Target, RNA 2',3'-cyclic phosphodiesterase from a Deltaproteobacteria bacterium (possibly one domain of it): MIRTFIAIKIPESYRQPIGELLNEFKATGAAVRWVKPESIHITLKFLGNIKEELVDEIAMKISESVGNRNSFELQAKGCGAFPSIKSPRVVWLGIHGQVDFLGELQADLEKRLVPLGFAPENRPFKAHLTLGRLKGNRGKAKLISMLREKRDFMLDPFQVKEVVLYRSDLKPTGAEYTALKVLPLGPE
Starting binder, a 64-residue minibinder: MTDEERLFKLFDEYLEVAKKNPGDEEAYEDIDMALKEQFRKVAANDPEAVKRYLEYKDKYKENQ

A model of the two together, with the target as the first chain:
Amino acid sequence: MIRTFIAIKIPESYRQPIGELLNEFKATGAAVRWVKPESIHITLKFLGNIKEELVDEIAMKISESVGNRNSFELQAKGCGAFPSIKSPRVVWLGIHGQVDFLGELQADLEKRLVPLGFAPENRPFKAHLTLGRLKGNRGKAKLISMLREKRDFMLDPFQVKEVVLYRSDLKPTGAEYTALKVLPLGPE
Amino acid sequence: MTDEERLFKLFDEYLEVAKKNPGDEEAYEDIDMALKEQFRKVAANDPEAVKRYLEYKDKYKENQ
């Protein structure tokens, strides 16, 4: 049994500016478990624990969904929080751009995975980059102020050229991700 | 109770918990896990029940 999820990688060019953004958030002193820049991604679907023998079949379903779809453009834009900036539990960076196309891809992936026993999520898909999860109330007021300040934060657009099936392993230093399959989209 | 009936019951329970706890992911994490496990069980044995379940979910969306 291996723990898996389907995701879109952020571009390498995002790592430094996201690292700088995280340093600004860390300076608030908020009790947050921040995600490492190299671990940040757009999650399309959590699959949970699967038998390793399903990997190839899952990859085939992903390939069927993405193989005839063109590459498309996204942009990281706007910091926020779930459930709200006033009551933050998860700090995120928003995703803009061709988000209708992304939503259609995500919905198609969900439909194709139903026969393999993967239930569709009950909440609407909202593309985002998780930056961290609150662990307590220390520094929360400063965190809320920083979230409001960073509502207009934005990075350059990037092309989505592939979807990745990841394995996740919990380590003492945090989650470690290994790409099991990389499934390319079609040409631009 | 059939596996399909249990699936529908778990979904109704999920909706109740989610309604009472909007935005509180921890409040319905256990029921969400149970729902996903039951879905996988039904999907393995009864593809038509999966179709009926998904139609039931779509009807809920139409009603808000």

Structures and outcomes alike are computed here: each verdict reflects how a prediction model sees the interface, not a laboratory measurement.

What does Y28R/K57R do to the starting design, with one replacement on helix 2 and the other on helix 3?

Prediction: a gain in affinity, so both replacements are carried forward. Tyr28 packs on the target's Arg123 and hydrogen-bonds to it, and Arg28 has no steady contact there. Lys57 hydrogen-bonds to the target's Asn122 and to the backbone of Pro120. Arg57 keeps the Asn122 bond, swaps the other for the backbone of Glu121, and packs on Pro120. Arginine's larger, still positive side chain may suit this spot beside an acidic residue, though the pair was made together and its effects can't be separated.

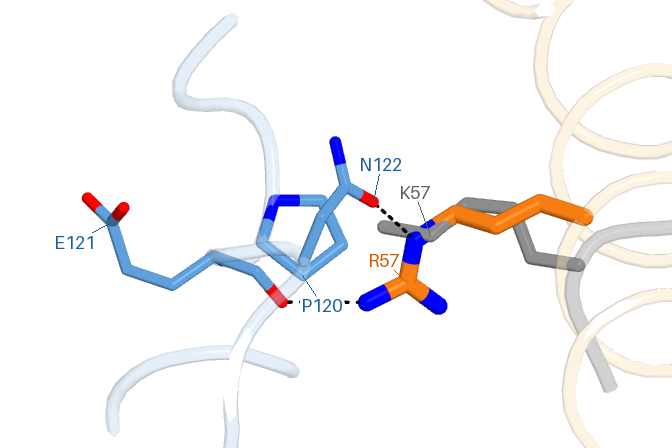
K57R, with the old side chain in gray, the new one in orange, and the target's Pro120, Glu121 and Asn122 in blue. In every panel, a dashed line is a polar contact in that particular model; the text follows the consensus of the predictions, so the two can differ.

What happens when the best design so far takes D30S on helix 2 and Y56K/K61M on helix 3?

Prediction: this version is superior by the score and becomes the best design so far. Positions 30 and 56 have no steady target contact before or after. Lys61 only grazes the target's Glu121 and Asn122, while Met61 packs on Asn122, Arg123 and Pro124. Tyr14 of the binder also gains a hydrogen bond to the backbone of Asn122. A plausible reason is that uncharged methionine sits more easily beside the positive Arg123 than lysine does, but no step isolates it from its two companions.

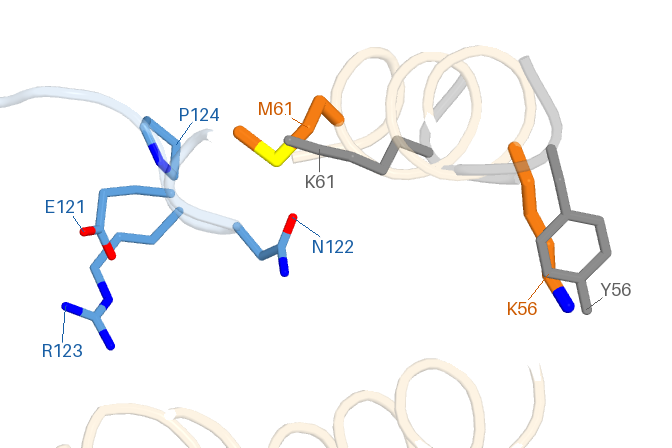
K61M and Y56K, shown with the target's Glu121, Asn122, Arg123 and Pro124.

Can helix 3 carry two aromatic rings, through R57F/M61F?

Prediction: a large loss, and the best design so far stays as it was. Arg57 packs on the target's Pro120 and hydrogen-bonds to Asn122 and to the backbone of Glu121; Phe57 keeps only the packing. Met61 packs on Asn122, Arg123 and Pro124, and Phe61 holds on to Asn122 alone. Binder residue Asp32 gains a hydrogen bond to Asn122, while Tyr14 loses its bond to that residue's backbone. The likely cost at 57 is that phenylalanine's side chain has nothing to hydrogen-bond with.

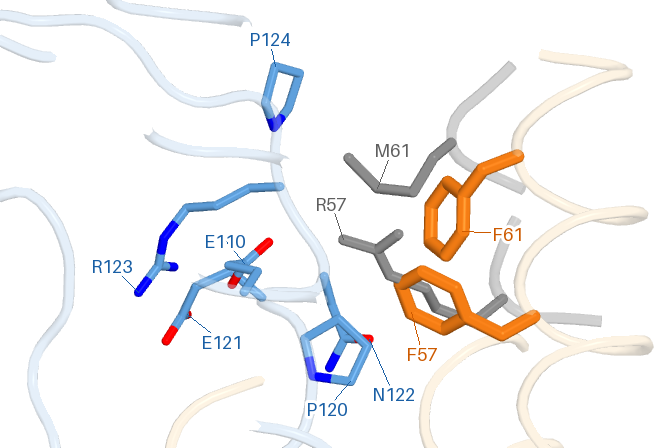
R57F and M61F, with the target's Glu110, Pro120, Glu121, Asn122, Arg123 and Pro124.

How does the best design so far respond to K36D on helix 2 together with R57Y on helix 3?

Prediction: it is expected to be a far weaker binder, and neither replacement is kept. The model does not settle on a trustworthy arrangement for the variant, so its new contacts can't be read. What is at stake is clearer: Lys36 forms a salt bridge with the target's Glu121, and Arg57 supplies the packing and hydrogen bonds described above. Asp36 would bring a negative charge towards the negative Glu121, which probably works against binding.

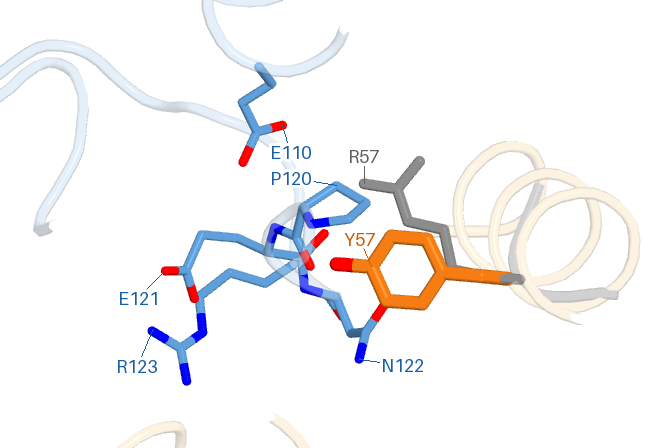
R57Y, laid onto the earlier design's pose, with the target's Glu110, Pro120, Glu121, Asn122 and Arg123.

What if position 36 becomes neutral instead, in F11H/K36N, with the other replacement on helix 1?

Prediction: affinity is expected to fall sharply, so the best design so far is unchanged. Phe11 just brushes the target's Asn122, and His11 hydrogen-bonds to it. Asn36 trades the salt bridge with Glu121 for a hydrogen bond to the backbone of Ala119. The binder also shifts on the target: Tyr14 now packs on Arg123 and bonds to Glu121 rather than to the Asn122 backbone, and Asn21 bonds to Arg89, but Glu25 and Glu26 lose their salt bridges with Arg123 and Arg89. Neutral asparagine cannot replace lysine's charge, which may be part of the cost.

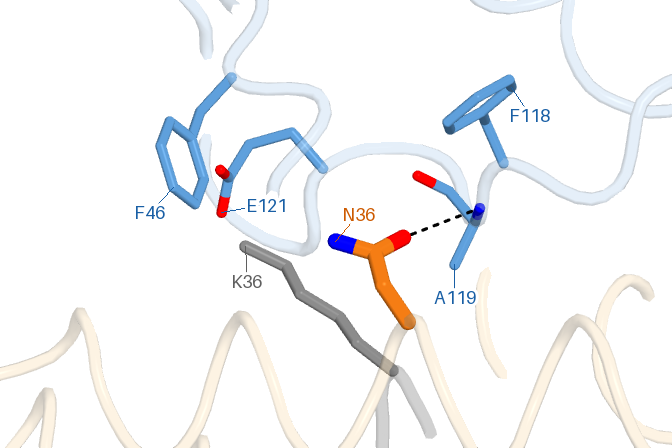
K36N, with the target's Phe46, Phe118, Ala119 and Glu121.

Does G23E/E25D, in the loop before helix 2 and at the start of that helix, change the picture?

Prediction: hardly at all. The variant scores about level with the best design so far, which keeps its Gly23 and Glu25. Gly23 lies lightly against the target's Pro83, and Glu23 packs on it properly. Glu25 both packs on Arg123 and forms a salt bridge with it; Asp25 keeps only the salt bridge. Aspartate is shorter but has the same charge, which fits the pairing surviving while the packing goes.

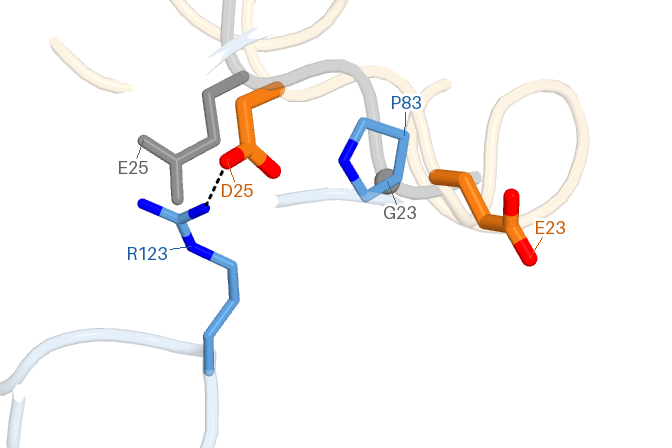
E25D and G23E, with the target's Pro83 and Arg123.

What follows from E26K/F39Y on helix 2 combined with Y53F on helix 3?

Prediction: a large loss, and the best design so far stands. Again the model gives no dependable pose, so only the old contacts can be discussed. Glu26 forms a salt bridge with the target's Arg89. Phe39 packs on Val114, Gly117, Phe118, Ala119 and Pro120, while Tyr53 merely skims Asn122. Lys26 would set positive against positive at Arg89, a likely problem, but three replacements arrive together and none can be singled out.

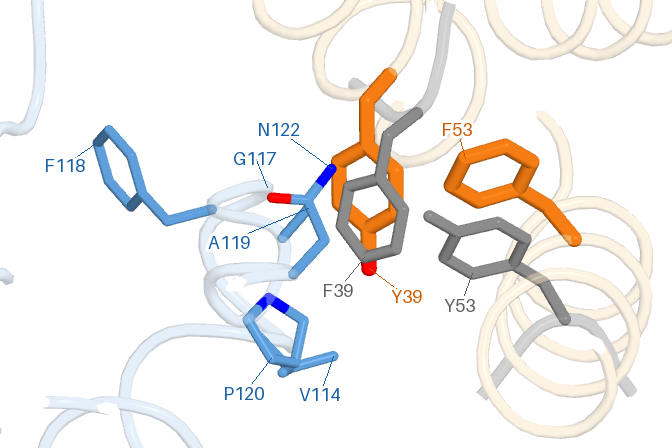
F39Y and Y53F, with the target's Val114, Gly117, Phe118, Ala119, Pro120 and Asn122.

How does the design fare with one replacement on each helix, F11Y/E25M/L54R?

Prediction: this is a much weaker binder by expectation, and it is set aside. Tyr11 touches the target's Asn122 as lightly as Phe11 did. Met25 still packs on Arg123 but loses the salt bridge. Leu54 packs on Val114 and Pro120, whereas Arg54 keeps only Val114 and comes near Lys111, which has the same charge. Tyr53 gains packing on Pro120, and Arg57 loses its hydrogen bond to Asn122. A positive charge beside Lys111 is one probable handicap among several changes.

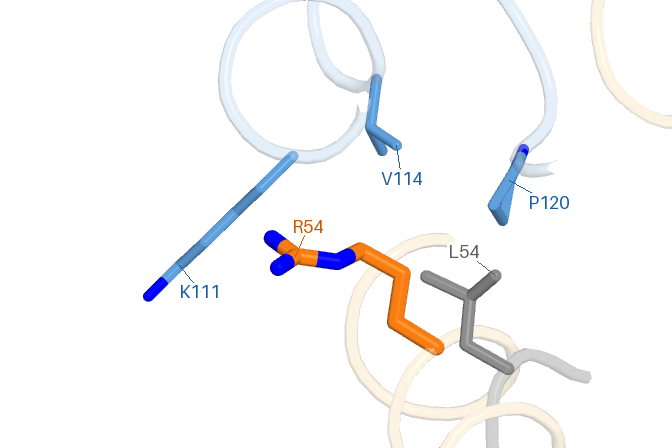
L54R, with the target's Lys111, Val114 and Pro120.

What does S30D/K36D, both on helix 2, do to the best design so far?

Prediction: far inferior by the score, so Ser30 and Lys36 remain. Position 30 has no steady target contact with either residue. At 36, the salt bridge to the target's Glu121 disappears and Asp36 makes only slight contact with Ala119. Like charges repel, so aspartate near Glu121 is a reasonable suspect, though S30D can't be fully cleared.

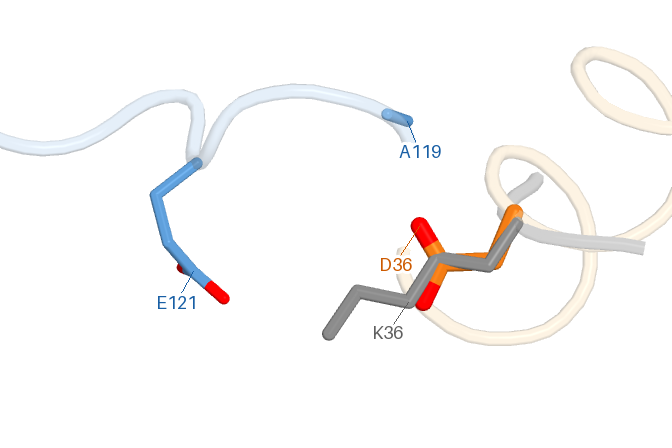
K36D, with the target's Ala119 and Glu121.

Can smaller or simpler side chains serve, in Y14I on helix 1, L35V on helix 2 and R57K on helix 3?

Prediction: the trio is expected to reduce affinity by a wide margin, and the best design so far holds. Tyr14 packs on the target's Asn122 and hydrogen-bonds to its backbone; Ile14 only skims it. Leu35 and Val35 both touch Asn122 faintly. Lys57 keeps the bond to the Glu121 backbone and packs on Asn122, but gives up its hydrogen bond to Asn122 and the packing on Pro120. Asp32 moves away from Glu121 into a salt bridge with Arg123, while Met61 loses its packing on Asn122 and Arg123. Isoleucine has no polar group to replace tyrosine's hydrogen bond, a likely part of the loss.

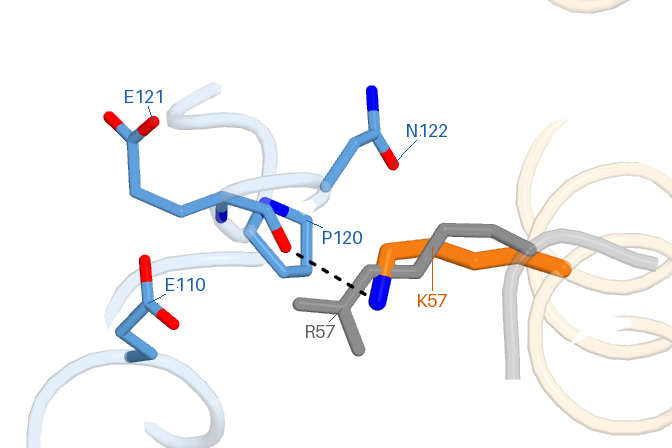
R57K, with the target's Glu110, Pro120, Glu121 and Asn122.

What happens with M33Q on helix 2 and M61K on helix 3, the latter restoring the starting residue?

Prediction: a large loss, and both methionines stay. Position 33 has no steady target contact in either version. Met61's packing on the target's Asn122, Arg123 and Pro124 shrinks to a light touch on Asn122 from Lys61, and Tyr14 loses its bond to the Asn122 backbone. Lysine shares its positive charge with Arg123, which may keep it from settling there. M33Q might still contribute in a way the contacts don't show.

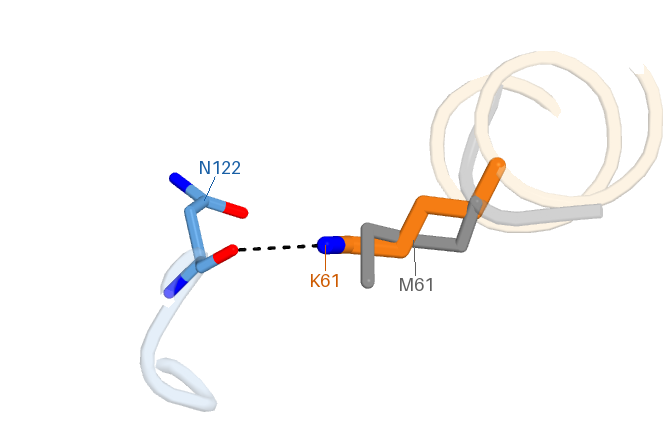
M61K, with the old binder laid onto the new pose and the target's Asn122.

Does F39Y work in different company, paired with G23V in the loop?

Prediction: a loss, plain rather than large, and the best design so far is kept. Val23 gives up the light touch on the target's Pro83. Tyr39 still packs on Gly117, Phe118 and Ala119 and gains a hydrogen bond to the Val114 backbone, but no longer packs on Val114 or Pro120. Elsewhere, Glu25 packs on Arg89 and Arg28 on Arg123, while Glu26 loses its salt bridge with Arg89, Leu54 its packing on Val114, and Met61 its packing on Arg123. Tyrosine's added polar group may fit this mostly nonpolar surface less well than phenylalanine does.

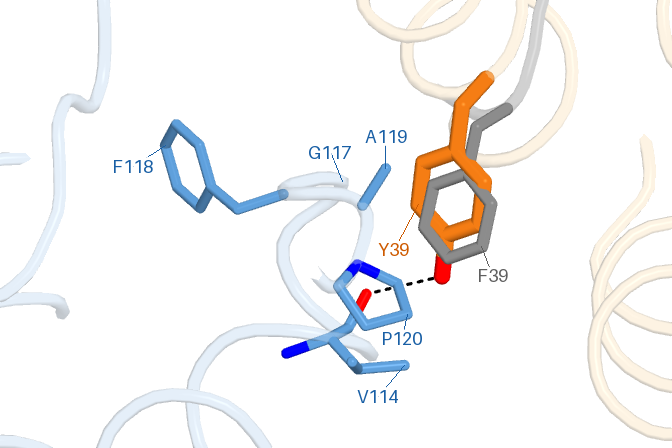
F39Y, with the target's Val114, Gly117, Phe118, Ala119 and Pro120.

Could a large aromatic residue suit position 26, in F11H/E26W?

Prediction: the variant is expected to be a weaker binder, so Phe11 and Glu26 remain. His11 hydrogen-bonds to the target's Asn122, where Phe11 made only light contact. Trp26 packs on Arg89 and Val90 but loses the salt bridge with Arg89, and Arg57 loses its hydrogen bond to Asn122. Neutral tryptophan can't pair with arginine's charge as glutamate does, and that may outweigh the new packing.

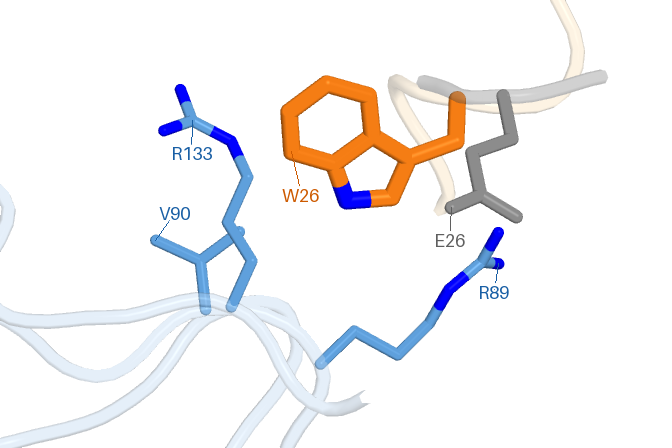
E26W, with the target's Arg89, Val90 and Arg133.

What about L15V on helix 1 and I31V on helix 2, which trim two aliphatic side chains?

Prediction: a gain, and this variant becomes the best design so far. Neither position has a steady target contact before or after, so the contacts don't explain the result. Any benefit is presumably indirect, perhaps through how the slightly smaller side chains pack within the binder.

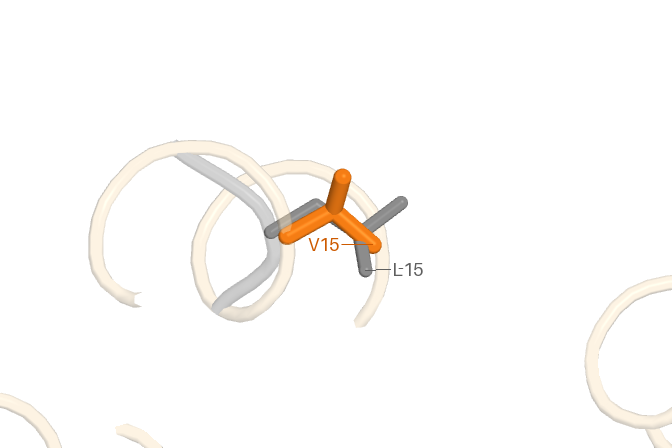
L15V, which has no target residue close enough to be drawn.

Can tryptophan replace tyrosine on helix 1, in Y14W/Q64T, with the second replacement at the binder's last residue?

Prediction: far inferior by the score, and neither is adopted. Trp14 still packs on the target's Asn122 but loses the hydrogen bond to its backbone. Gln64 packs on Pro124, and Thr64 has no steady contact. Other binder residues lose ground too: Tyr53 its hydrogen bond to Asn122, Arg57 its salt bridge with Glu110, and Met61 its packing on Arg123. Tryptophan's greater bulk may disturb this crowded area, though Q64T could share the blame.

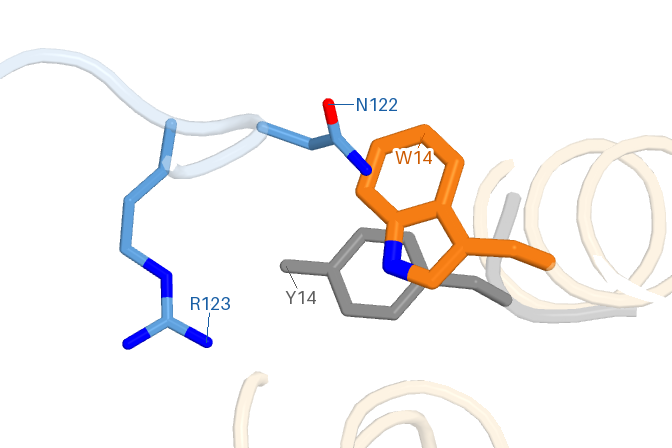
Y14W, with the target's Asn122 and Arg123.

How does the best design so far take E26L on helix 2 and L54R on helix 3?

Prediction: affinity is expected to drop steeply, so Glu26 and Leu54 stay. Leu26 packs on the target's Arg89 without the salt bridge. Arg54 still packs on Val114 but not on Pro120. Leucine has no charge to offer Arg89, a likely cost that can't be separated here from the change at 54.

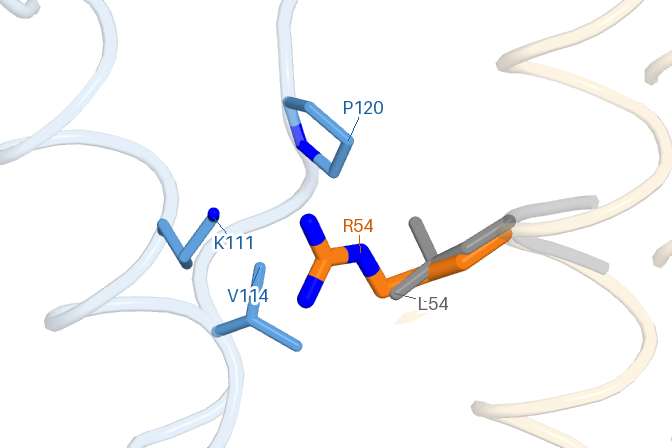
L54R, with the target's Lys111, Val114 and Pro120.

What do two polar side chains do on helix 3, in L54E/M61Q?

Prediction: a large loss, leaving the best design so far in place. Glu54 packs on the target's Val114 but not on Pro120. Gln61 gains a hydrogen bond to the Asn122 backbone in place of Met61's packing on Asn122, Arg123 and Pro124. Tyr14 and Tyr53 lose their hydrogen bonds at Asn122, and Gln64 its packing on Pro124. Both replacements swap a nonpolar side chain for a polar one, which probably weakens the packing here.

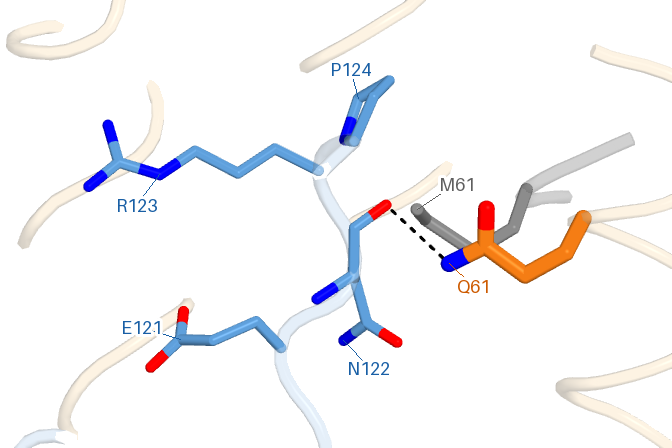
M61Q, with the target's Glu121, Asn122, Arg123 and Pro124.

What is the effect of Y14R on helix 1, G23A in the loop and F39T on helix 2?

Prediction: the variant is expected to bind far more weakly, and none of the three is kept. Arg14 hydrogen-bonds to the target's Asn122 and to the Pro120 backbone, and Ala23 packs on Phe82. Thr39, however, reaches only Gly117 of the five residues Phe39 packs on. The binder shifts: Pro22 packs on Pro83, Leu35 on Ala119, and Arg28 forms a salt bridge with Glu121, while Glu26 and Lys36 lose theirs and Asp32 moves away from Glu121. Threonine is much smaller than phenylalanine and probably leaves much of that surface uncovered.

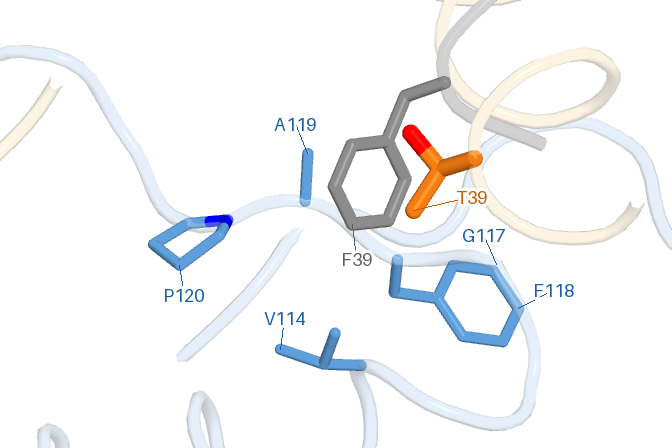
F39T, with the target's Val114, Gly117, Phe118, Ala119 and Pro120.

The overall best is the design that gained L15V/I31V. It also carries Y28R, K57R, D30S, Y56K and K61M, and is predicted to be a far stronger binder than the starting design: MTDEERLFKLFDEYVEVAKKNPGDEEARESVDMALKEQFRKVAANDPEAVKRYLEKRDKYMENQ

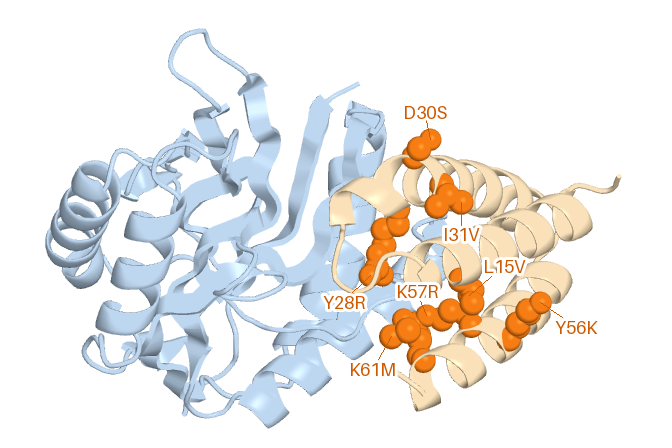
The whole final complex, with the target in pale blue, the binder in pale orange, and the side chains that differ from the start as orange spheres.

What do the predictions favor in a binder for this target? First, a nonpolar center. Phe39 covers the target's Val114, Gly117, Phe118, Ala119 and Pro120, and Leu54 adds to Val114 and Pro120. Every variant with tyrosine or threonine at 39, or arginine or glutamate at 54, scores worse, though always alongside other replacements.

Around that center, the predictions favor matched charges. Lys36 faces the target's Glu121, and both aspartate and asparagine there accompany large losses. Glu26 faces Arg89, and lysine, tryptophan and leucine all do worse, even when the last two gain packing. At 25, shortening glutamate to aspartate looks tolerable, at least together with G23E, while methionine appears only in a losing trio.

Position 57 seems to want arginine, which combines packing on Pro120 with polar contacts to Glu110, Glu121 and Asn122. Phenylalanine, tyrosine and lysine each appear in clearly weaker variants. Tyr14 also does two jobs at Asn122, packing and hydrogen bonding, and isoleucine, tryptophan and arginine all come with large losses. Position 61 favors methionine over lysine, glutamine or phenylalanine, so being nonpolar may not be enough by itself.

The things to avoid, then, are a negative charge facing Glu121 from position 36, charged side chains at 54, and giving up the salt bridge to Arg89 for packing alone. Some questions stay open. Arg40 touches Gly117, Phe118 and the Asn49 backbone but is never varied, and the gain that came with L15V/I31V is a reminder that residues away from the target can matter for reasons the contacts don't reveal.